The target was the bacterial sulfur carrier protein ThiS.

Target sequence: MQVQVNSEKIEIEEGLTIDKFFFSYANKEARGVALAVNDSVVSRKDWAQTVLHENDRILIITATQGG

Starting antibody Fv (heavy chain, HC, and light chain, LC, each numbered sequentially): VH: QVQLVQSGAEVKKPGASVKVSCKASGYTFTDYILNWVRQATGQGLEWMGGMNLEYGYTGYAQKFQGRVTMTTNTAISTAYMELSSLRSEDTAVYYCVRIYQFFDGDPFPTKVEPWGQGTLVTVSS VL: QSVLTQPPSASGTPGQRVTISCSGSSSKIANYLISWYQQLPGTAPKLLIYSNNNRPSGVPDRFSGSKSGTSASLAIGGLQSEDEADYYCAAILFSEVNYQVFGGGTRLTVL

The two are predicted to dock like this:
């Protein structure tokens, strides 16, 4: 299924939860990350229960934005 | 240093099995996805399967489904790929690789994608 | 069988700019992130480009990637003799494991 991550459209497997998607897309070492789906921030404690859907808009923001 | 060190070359007969090991060092083994890729002599790269070590999932390419098994021993940071019912066309170099994926704005821009040195498996009668 | 099609060979002279194409056979390929690998003879592949157009640390800036629609390109500017190698594109489907598809590879000869 297609989703948008920041400015890129990407293909992901159907039925992924946010935690599994994030581990696949980035690695577990990515720290200081805020994540929103369709303009709503999803706290990290809710990632495992939040399923992604076709055309979801995912925004990933790091706290350490350099250059 | 982040390293993946594989077991040595093997010679097998058709119908046998081979188990290739891949020992990781220099990073937290379960924090990353590990893939297995093979390459027959003079041929291209072929994805065999992947291992999600955090959640304990494996996924195999359809071509290898039923013949391949990927396992781990997390106590020694080692992954294994076992391929059964070997044929001459399974003669290849087998690589383990820790896959490198970044999103825009990743704070660790110096990350590398380590590949194992490769394990030659020769299947001949 | 390859979902990603590359020319089997390419060539150039030192200092020239060379482009290697990678095209998908499906419209869904437009949504895949493309990686590029360099493989020198007798060695494991090395990641050159990830996520269509990004270079890992240590890769010279004369290597660049781009993607438009269902086609991706690797460009090598200022061609050097040590660039003679095989080059592979790869597409990634994000899943519980990272699922990959490799192109057939392009052998670059430096004349």
């Amino acid at each position: 299924m297609q989703v948008q991550v920041n400015s890129e459209k990407i293909e992901i497997e159907e039925g992924l939860t946010i935690d599994k998607f994030f581990f696949s897309y980035a690695n577990k070492e990515a720290r200081g990350v805020a994540l929103a789906v369709n303009d709503s921030v999803v706290s990290r404690k809710d990632w495992a229960q939040t399923v992604l859907h076709e055309n979801d808009r995912i925004l990933i923001i790091t706290a350490t934005q350099g250059g | 240093q982040v390293q993946l060190v594989q077991s040595g070359a093997e010679v097998k007969k058709p119908g046998a099995s081979v188990k290739v090991s891949c020992k990781a060092s220099g990073y937290t083994f379960t924090d990353y996805i590990l893939n297995w890729v093979r390459q027959a002599t003079g041929q291209g790269l072929e994805w065999m399967g992947g291992m999600n070590l955090e959640y304990g999932y494996t996924g195999y390419a359809q071509k290898f489904q039923g013949r391949v098994t990927m396992t781990t021993n997390t106590a020694i940071s080692t992954a294994y790929m076992e391929l059964s019912s070997l044929r001459s066309e399974d003669t290849a170099v087998y690589y383990c690789v820790r896959i490198y994926q970044f999103f825009d704005g990743d704070p660790f821009p110096t990350k590398v994608e380590p590949w194992g040195q490769g394990t030659l498996v020769t299947v001949s009668s | 069988q390859s979902v990603l099609t590359q020319p089997p060979s390419a060539s150039g002279t030192p200092g020239q700019r060379v482009t290697i194409s990678c095209s998908g056979s499906s419209s869904k390929i437009a949504n895949y992130l493309i990686s590029w690998y360099q493989q020198l003879p007798g060695t494991a592949p090395k990641l050159l480009i990830y996520s269509n157009n990004n270079r890992p640390s240590g890769v010279p800036d004369r290597f660049s990637g781009s993607k438009s629609g269902t086609s991706a390109s690797l460009a090598i500017g200022g061609l050097q003799s040590e660039d003679e190698a095989d080059y592979y594109c790869a597409a990634i489907l994000f899943s519980e494991v990272n699922y990959q598809v490799f192109g057939g590879g392009t052998r670059l000869t430096v004349l």

All structures were modeled, and every binding effect was predicted from them rather than measured.

## Candidate 1

LC L93K/N98I replaced a leucine lying against target Glu11 and Ile12 and an asparagine hydrogen-bonded to target Ser24. The predicted effect on binding was positive, and this became the baseline. LC Lys93 kept the leucine's contacts and added a salt bridge to target Glu13, while LC Ile98 rested against Ser24. The charge pairing plausibly outweighed the lost hydrogen bonds.

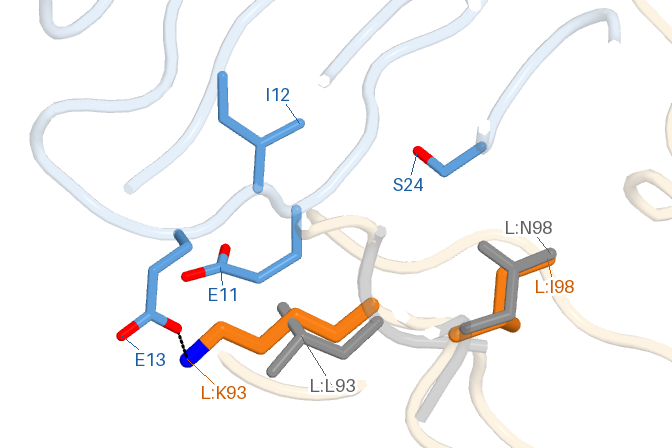
LC L93K/N98I is shown with old side chains gray, new ones orange, and target Glu11, Ile12, Glu13 and Ser24 blue. The close-ups each come from a single predicted structure, whose polar contacts are dashed; the text follows the consensus of the predictions, so the two can differ.

## Candidate 2

LC S95Y/Y99K replaced a serine that touched target Glu13 and hydrogen-bonded through its backbone to Ser24, and a tyrosine grazing Glu13. The modeled interface was much worse than the baseline's. No reliable pose emerged, perhaps because tyrosine crowded the serine's site.

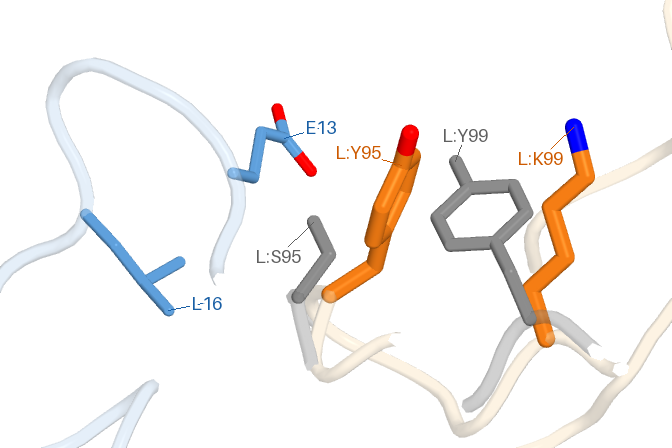
LC S95Y/Y99K beside target Glu13 and Leu16.

## Candidate 3

HC Y57Q/LC K93N removed a tyrosine hydrogen-bonded to target Lys20 and the lysine paired with target Glu13. With these substitutions, the predicted complex was far weaker. Its geometry was uncertain, but losing the positive charge may have contributed.

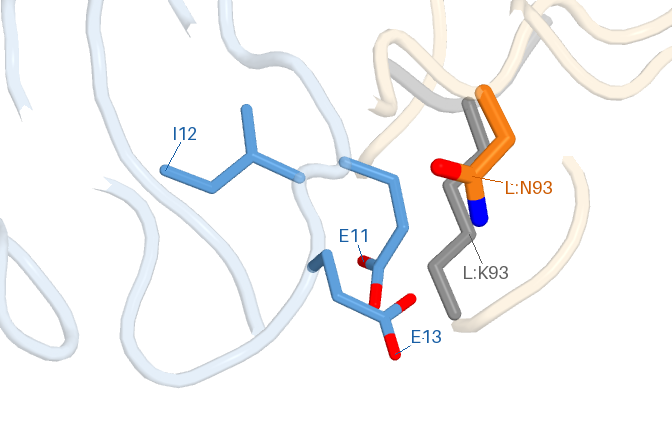
LC K93N overlaid on the baseline pose, beside target Glu11, Ile12 and Glu13.

## Candidate 4

HC Q101N/LC Y99R changed a glutamine against target Ala26 and the tyrosine grazing target Glu13. When modeled, the complex was greatly stabilized, and this became the baseline. Both new residues made much the same contacts as before, but HC Phe102 now met target Tyr25, and LC Asn31 gained a backbone hydrogen bond to target Ile10. The shorter amide may have let CDR-H3 settle closer.

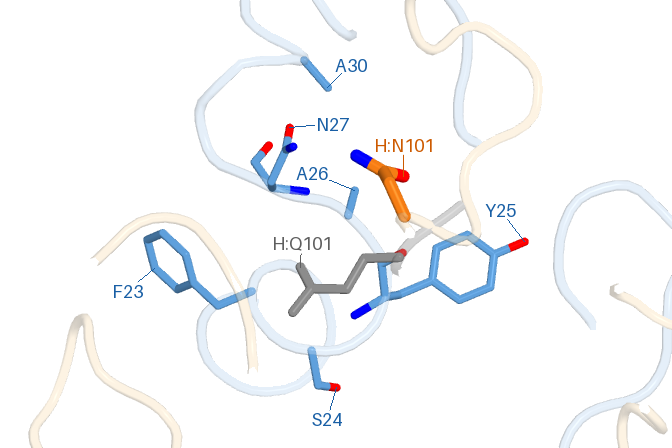
HC Q101N beside target Tyr25, Ala26 and Asn27.

## Candidate 5

HC F103G/LC N31Y replaced a phenylalanine nestled among target Tyr25, Ala26, Ala30, Ile60 and Ile61, and an asparagine against target Gln2. The computed effect on binding was strongly negative. LC Tyr31 still reached Gln2, whereas HC Gly103 made no lasting contact, so vacating the hydrophobic patch was the likelier cause.

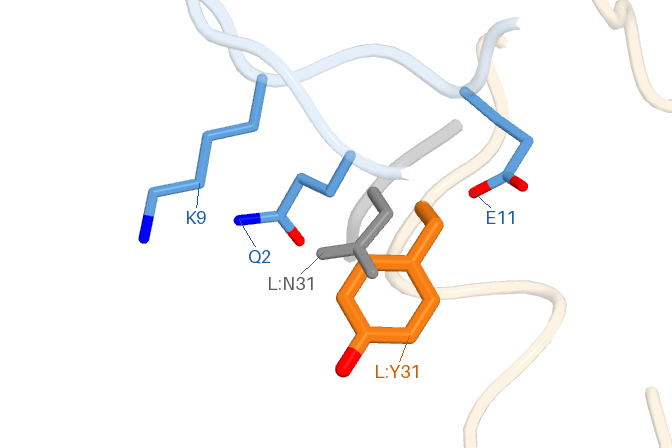
LC N31Y beside target Gln2, Lys9 and Glu11.

## Candidate 6

HC N101Q/LC N31G exchanged the asparagines touching target Ala26 and Gln2, respectively. The interface was predicted to fall far below the baseline's. The pose shifted: HC Gln101 hydrogen-bonded to the target's Ser24 backbone, HC Phe102 left Tyr25, and LC Gly31 kept only a backbone bond to Glu11. The longer amide may have displaced CDR-H3.

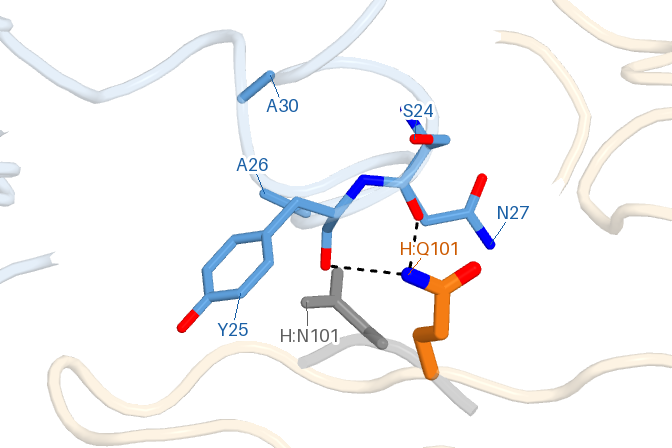
HC N101Q beside target Ser24, Tyr25 and Ala26.

## Candidate 7

HC Y57D/F102I replaced rings resting on target Lys20 and Tyr25, respectively. With both introduced, the modeled complex was much weaker. HC Asp57 formed a salt bridge with Lys20 and HC Ile102 retained Tyr25, suggesting that these contacts could not replace the lost aromatic surface.

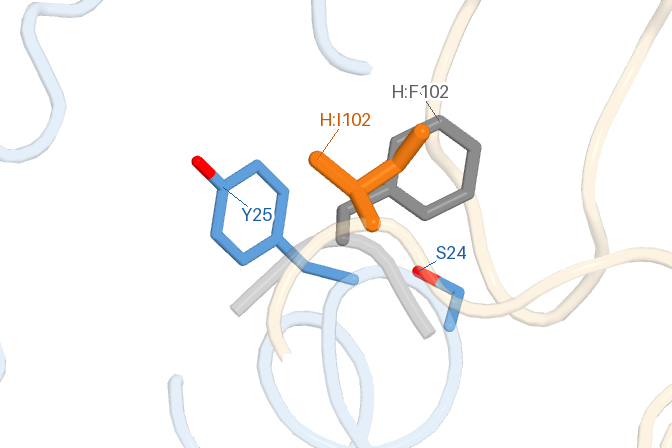
HC F102I beside target Ser24 and Tyr25.

## Candidate 8

HC I33T/LC Y32N altered residues lying against target Ser24 and Glu11, respectively. In the model, the complex was destabilized. HC Thr33 hydrogen-bonded to target Asn27 instead, and LC Asn32 stayed on Glu11. Losses elsewhere, including the salt bridge from HC Glu54 to target Lys28, possibly outweighed the new bonds.

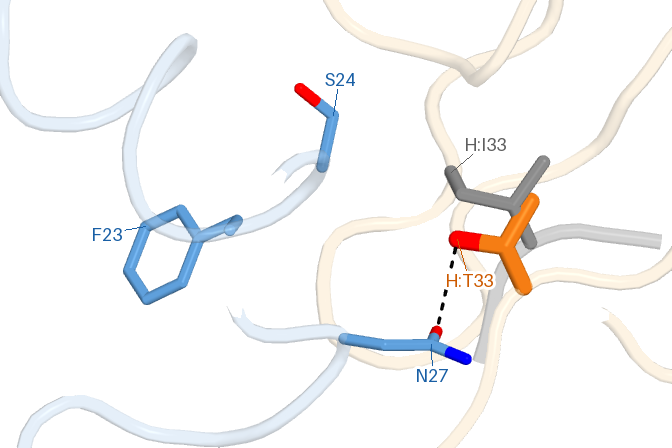
HC I33T beside target Phe23, Ser24 and Asn27.

## Candidate 9

LC Y32D/I98L changed the tyrosine on target Glu11 and the isoleucine on target Ser24. The expected effect on binding was sharply negative. LC Asp32 sat near Glu11, probably repelling it, and LC Leu98 scarcely reached Ser24.

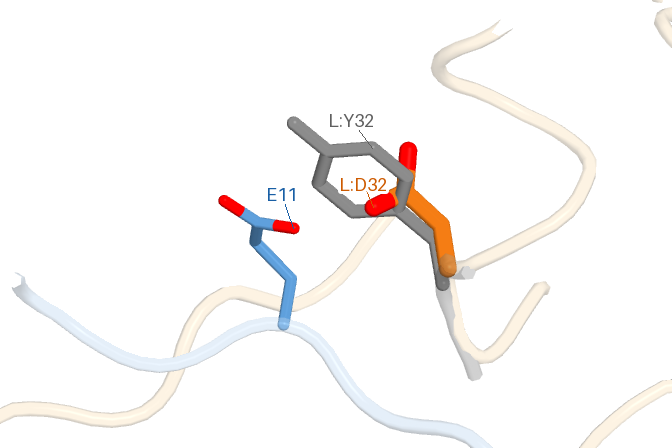
LC Y32D beside target Glu11.

## Candidate 10

LC K93M/E96Y replaced the lysine paired with target Glu13 and a glutamate against target Lys20. The computed interface was far poorer than the baseline's. LC Tyr96 still touched Lys20, but LC Met93 kept only Glu11 and Ile12, suggesting that complementary charge mattered here.

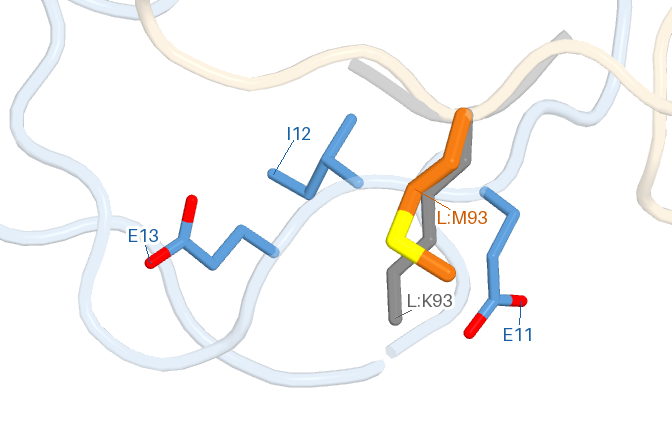
LC K93M beside target Glu11, Ile12 and Glu13.

## Candidate 11

LC L33H/F94D replaced a leucine on target Glu8 and Ile10 and a phenylalanine contacting target Ile10, Ile12, Ser24 and Tyr25. With these substitutions, the predicted complex was far weaker. It lacked a dependable pose, though burying aspartate on a largely hydrophobic surface was a plausible penalty.

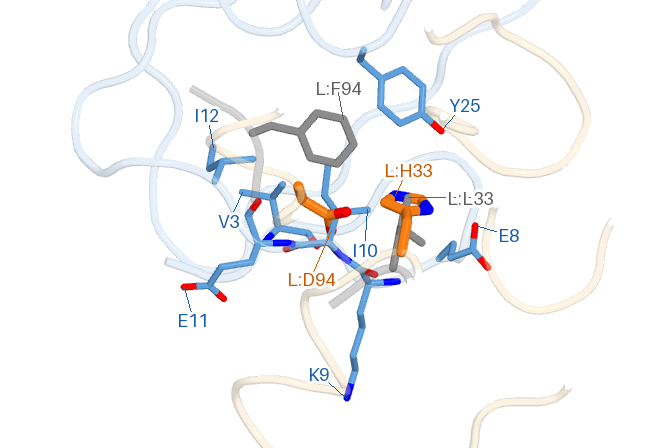
LC L33H/F94D overlaid on the baseline pose, beside target Glu8, Ile10, Ile12 and Tyr25.

## Candidate 12

HC Y55R/D106S altered a tyrosine on target Phe23 and an aspartate brushing target Asn27. When modeled, the complex was severely destabilized. HC Arg55 retained Phe23, HC Ser106 had no steady partner, and HC Asp31 and Glu54 stopped packing against target Lys28. These shifts did not clearly explain so large a decline.

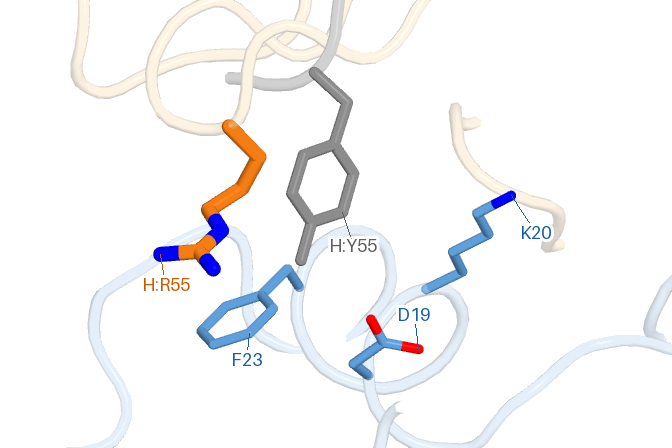
HC Y55R beside target Asp19, Lys20 and Phe23.

## Candidate 13

HC Y57F/LC S95I changed the tyrosine on target Lys20 and the serine contacting target Glu13 and Ser24. The predicted effect on binding was strongly negative. No trustworthy pose resulted; as in candidate 2, bulk at LC position 95 was a possible cause.

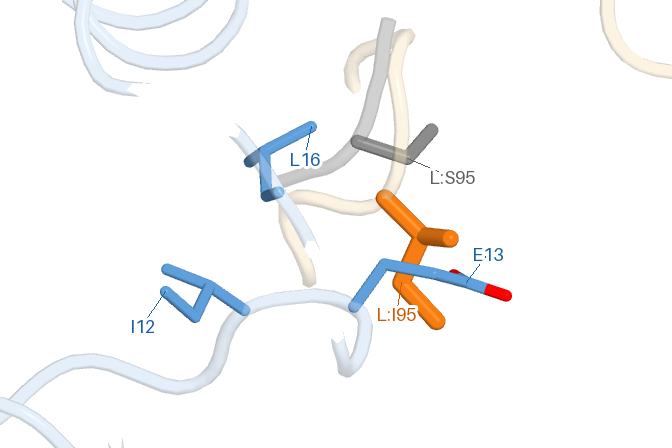
LC S95I overlaid on the baseline pose, beside target Ile12, Glu13 and Leu16.

## Candidate 14

HC Y57W/G105L replaced the tyrosine on target Lys20 and a glycine grazing target Thr62. The modeled interface was better than the baseline's, and both substitutions were carried forward. HC Trp57 spanned target Lys20 and Phe23, while HC Leu105 lay against Thr62. Either or both probably helped by burying more surface.

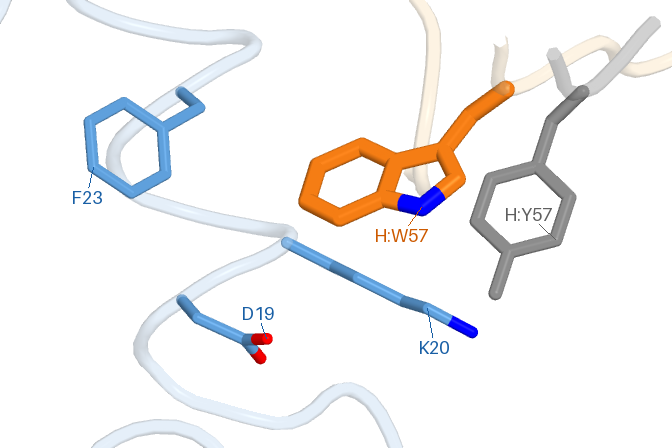
HC Y57W beside target Asp19, Lys20 and Phe23.

## Candidate 15

HC L105Y/LC L33Y exchanged one leucine on target Thr62 and another on target Glu8 and Ile10. With the tyrosines introduced, the computed complex was much weaker. HC Tyr105 made no persistent contact, and LC Tyr33 hydrogen-bonded to Glu8 but lost Ile10. The rings may have fitted less well than leucine.

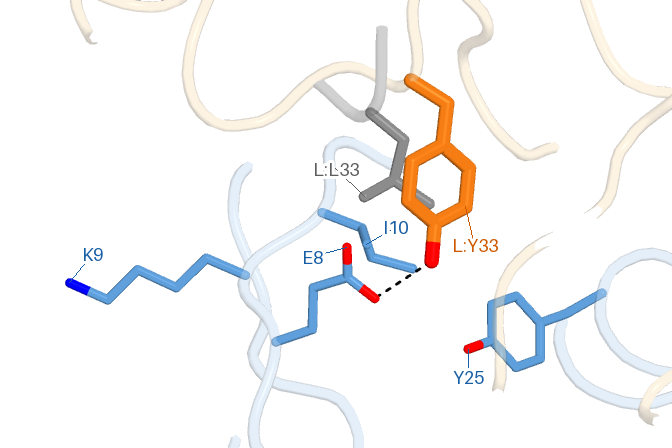
LC L33Y beside target Glu8, Lys9, Ile10 and Tyr25.

## Candidate 16

HC Y32N/LC F94W changed a tyrosine whose backbone bonded to target Asn27 and the phenylalanine on target Ile10 and Tyr25. In the model, the complex was greatly destabilized. LC Trp94 added target Ile12 and Ser24, but HC Asn32 hardly reached Asn27, HC Asn101 left Ala26, and HC Phe102 lost its backbone bond to Tyr25. Disturbed heavy-chain loops were the likely cost.

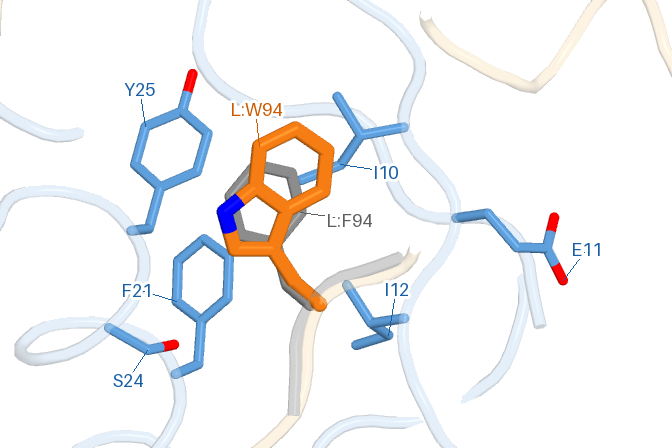
LC F94W beside target Ile10, Ile12, Ser24 and Tyr25.

## Candidate 17

LC N31G/K93R replaced the asparagine on target Gln2 and the lysine along target Glu11, Ile12 and Glu13, which lacked its salt bridge in this baseline. The predicted effect on binding was roughly neutral, and the baseline was retained. LC Arg93 paired with Glu13, while LC Gly31 lost Gln2 but kept its backbone bond to Glu11. The changes may have been minor or mutually offsetting.

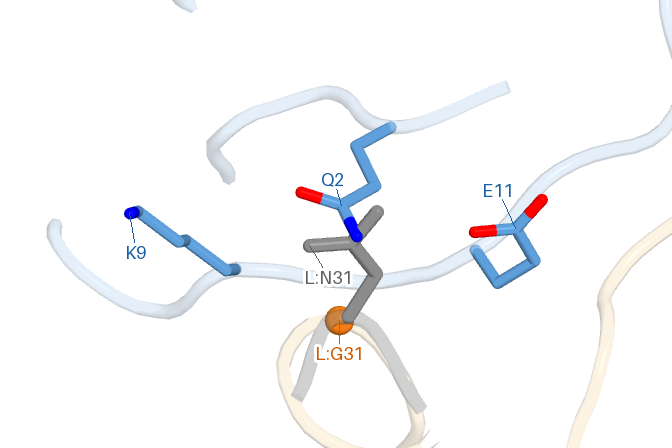
LC N31G beside target Gln2, Lys9 and Glu11.

## What the predictions favored

The best design, candidate 14, carried HC Y57W/Q101N/G105L and LC L93K/N98I/Y99R and was predicted to bind far better than the starting Fv.

Final sequence: VH: QVQLVQSGAEVKKPGASVKVSCKASGYTFTDYILNWVRQATGQGLEWMGGMNLEYGWTGYAQKFQGRVTMTTNTAISTAYMELSSLRSEDTAVYYCVRIYNFFDLDPFPTKVEPWGQGTLVTVSS VL: QSVLTQPPSASGTPGQRVTISCSGSSSKIANYLISWYQQLPGTAPKLLIYSNNNRPSGVPDRFSGSKSGTSASLAIGGLQSEDEADYYCAAIKFSEVIRQVFGGGTRLTVL

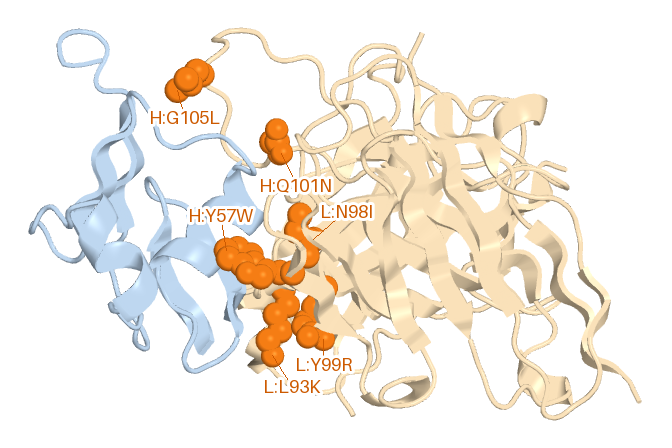
The final complex is shown with the target pale blue, the binder pale orange and the substituted side chains as orange spheres.

Because substitutions came in pairs, individual preferences remained inferences. Along the target's acidic strand, the predictions favored lysine or arginine at LC position 93, together with LC Arg99, which ultimately formed a salt bridge with target Glu13. LC Leu33 and Phe94 covered target Ile10, and the backbones of LC Asn31 and Phe94 hydrogen-bonded to the strand.

In the heavy chain, the models favored aromatic side chains: HC Tyr55 and Trp57 at target Phe23, HC Phe102 at Tyr25, and HC Phe103 reaching Ile60. They also preferred the short amide of HC Asn101 beside target Ala26 and the aliphatic HC Leu105 on Thr62.

The predictions argued against an acid at LC position 32, bulk at LC position 95, an uncharged residue at LC position 93, and trading hydrophobic packing for new polar contacts.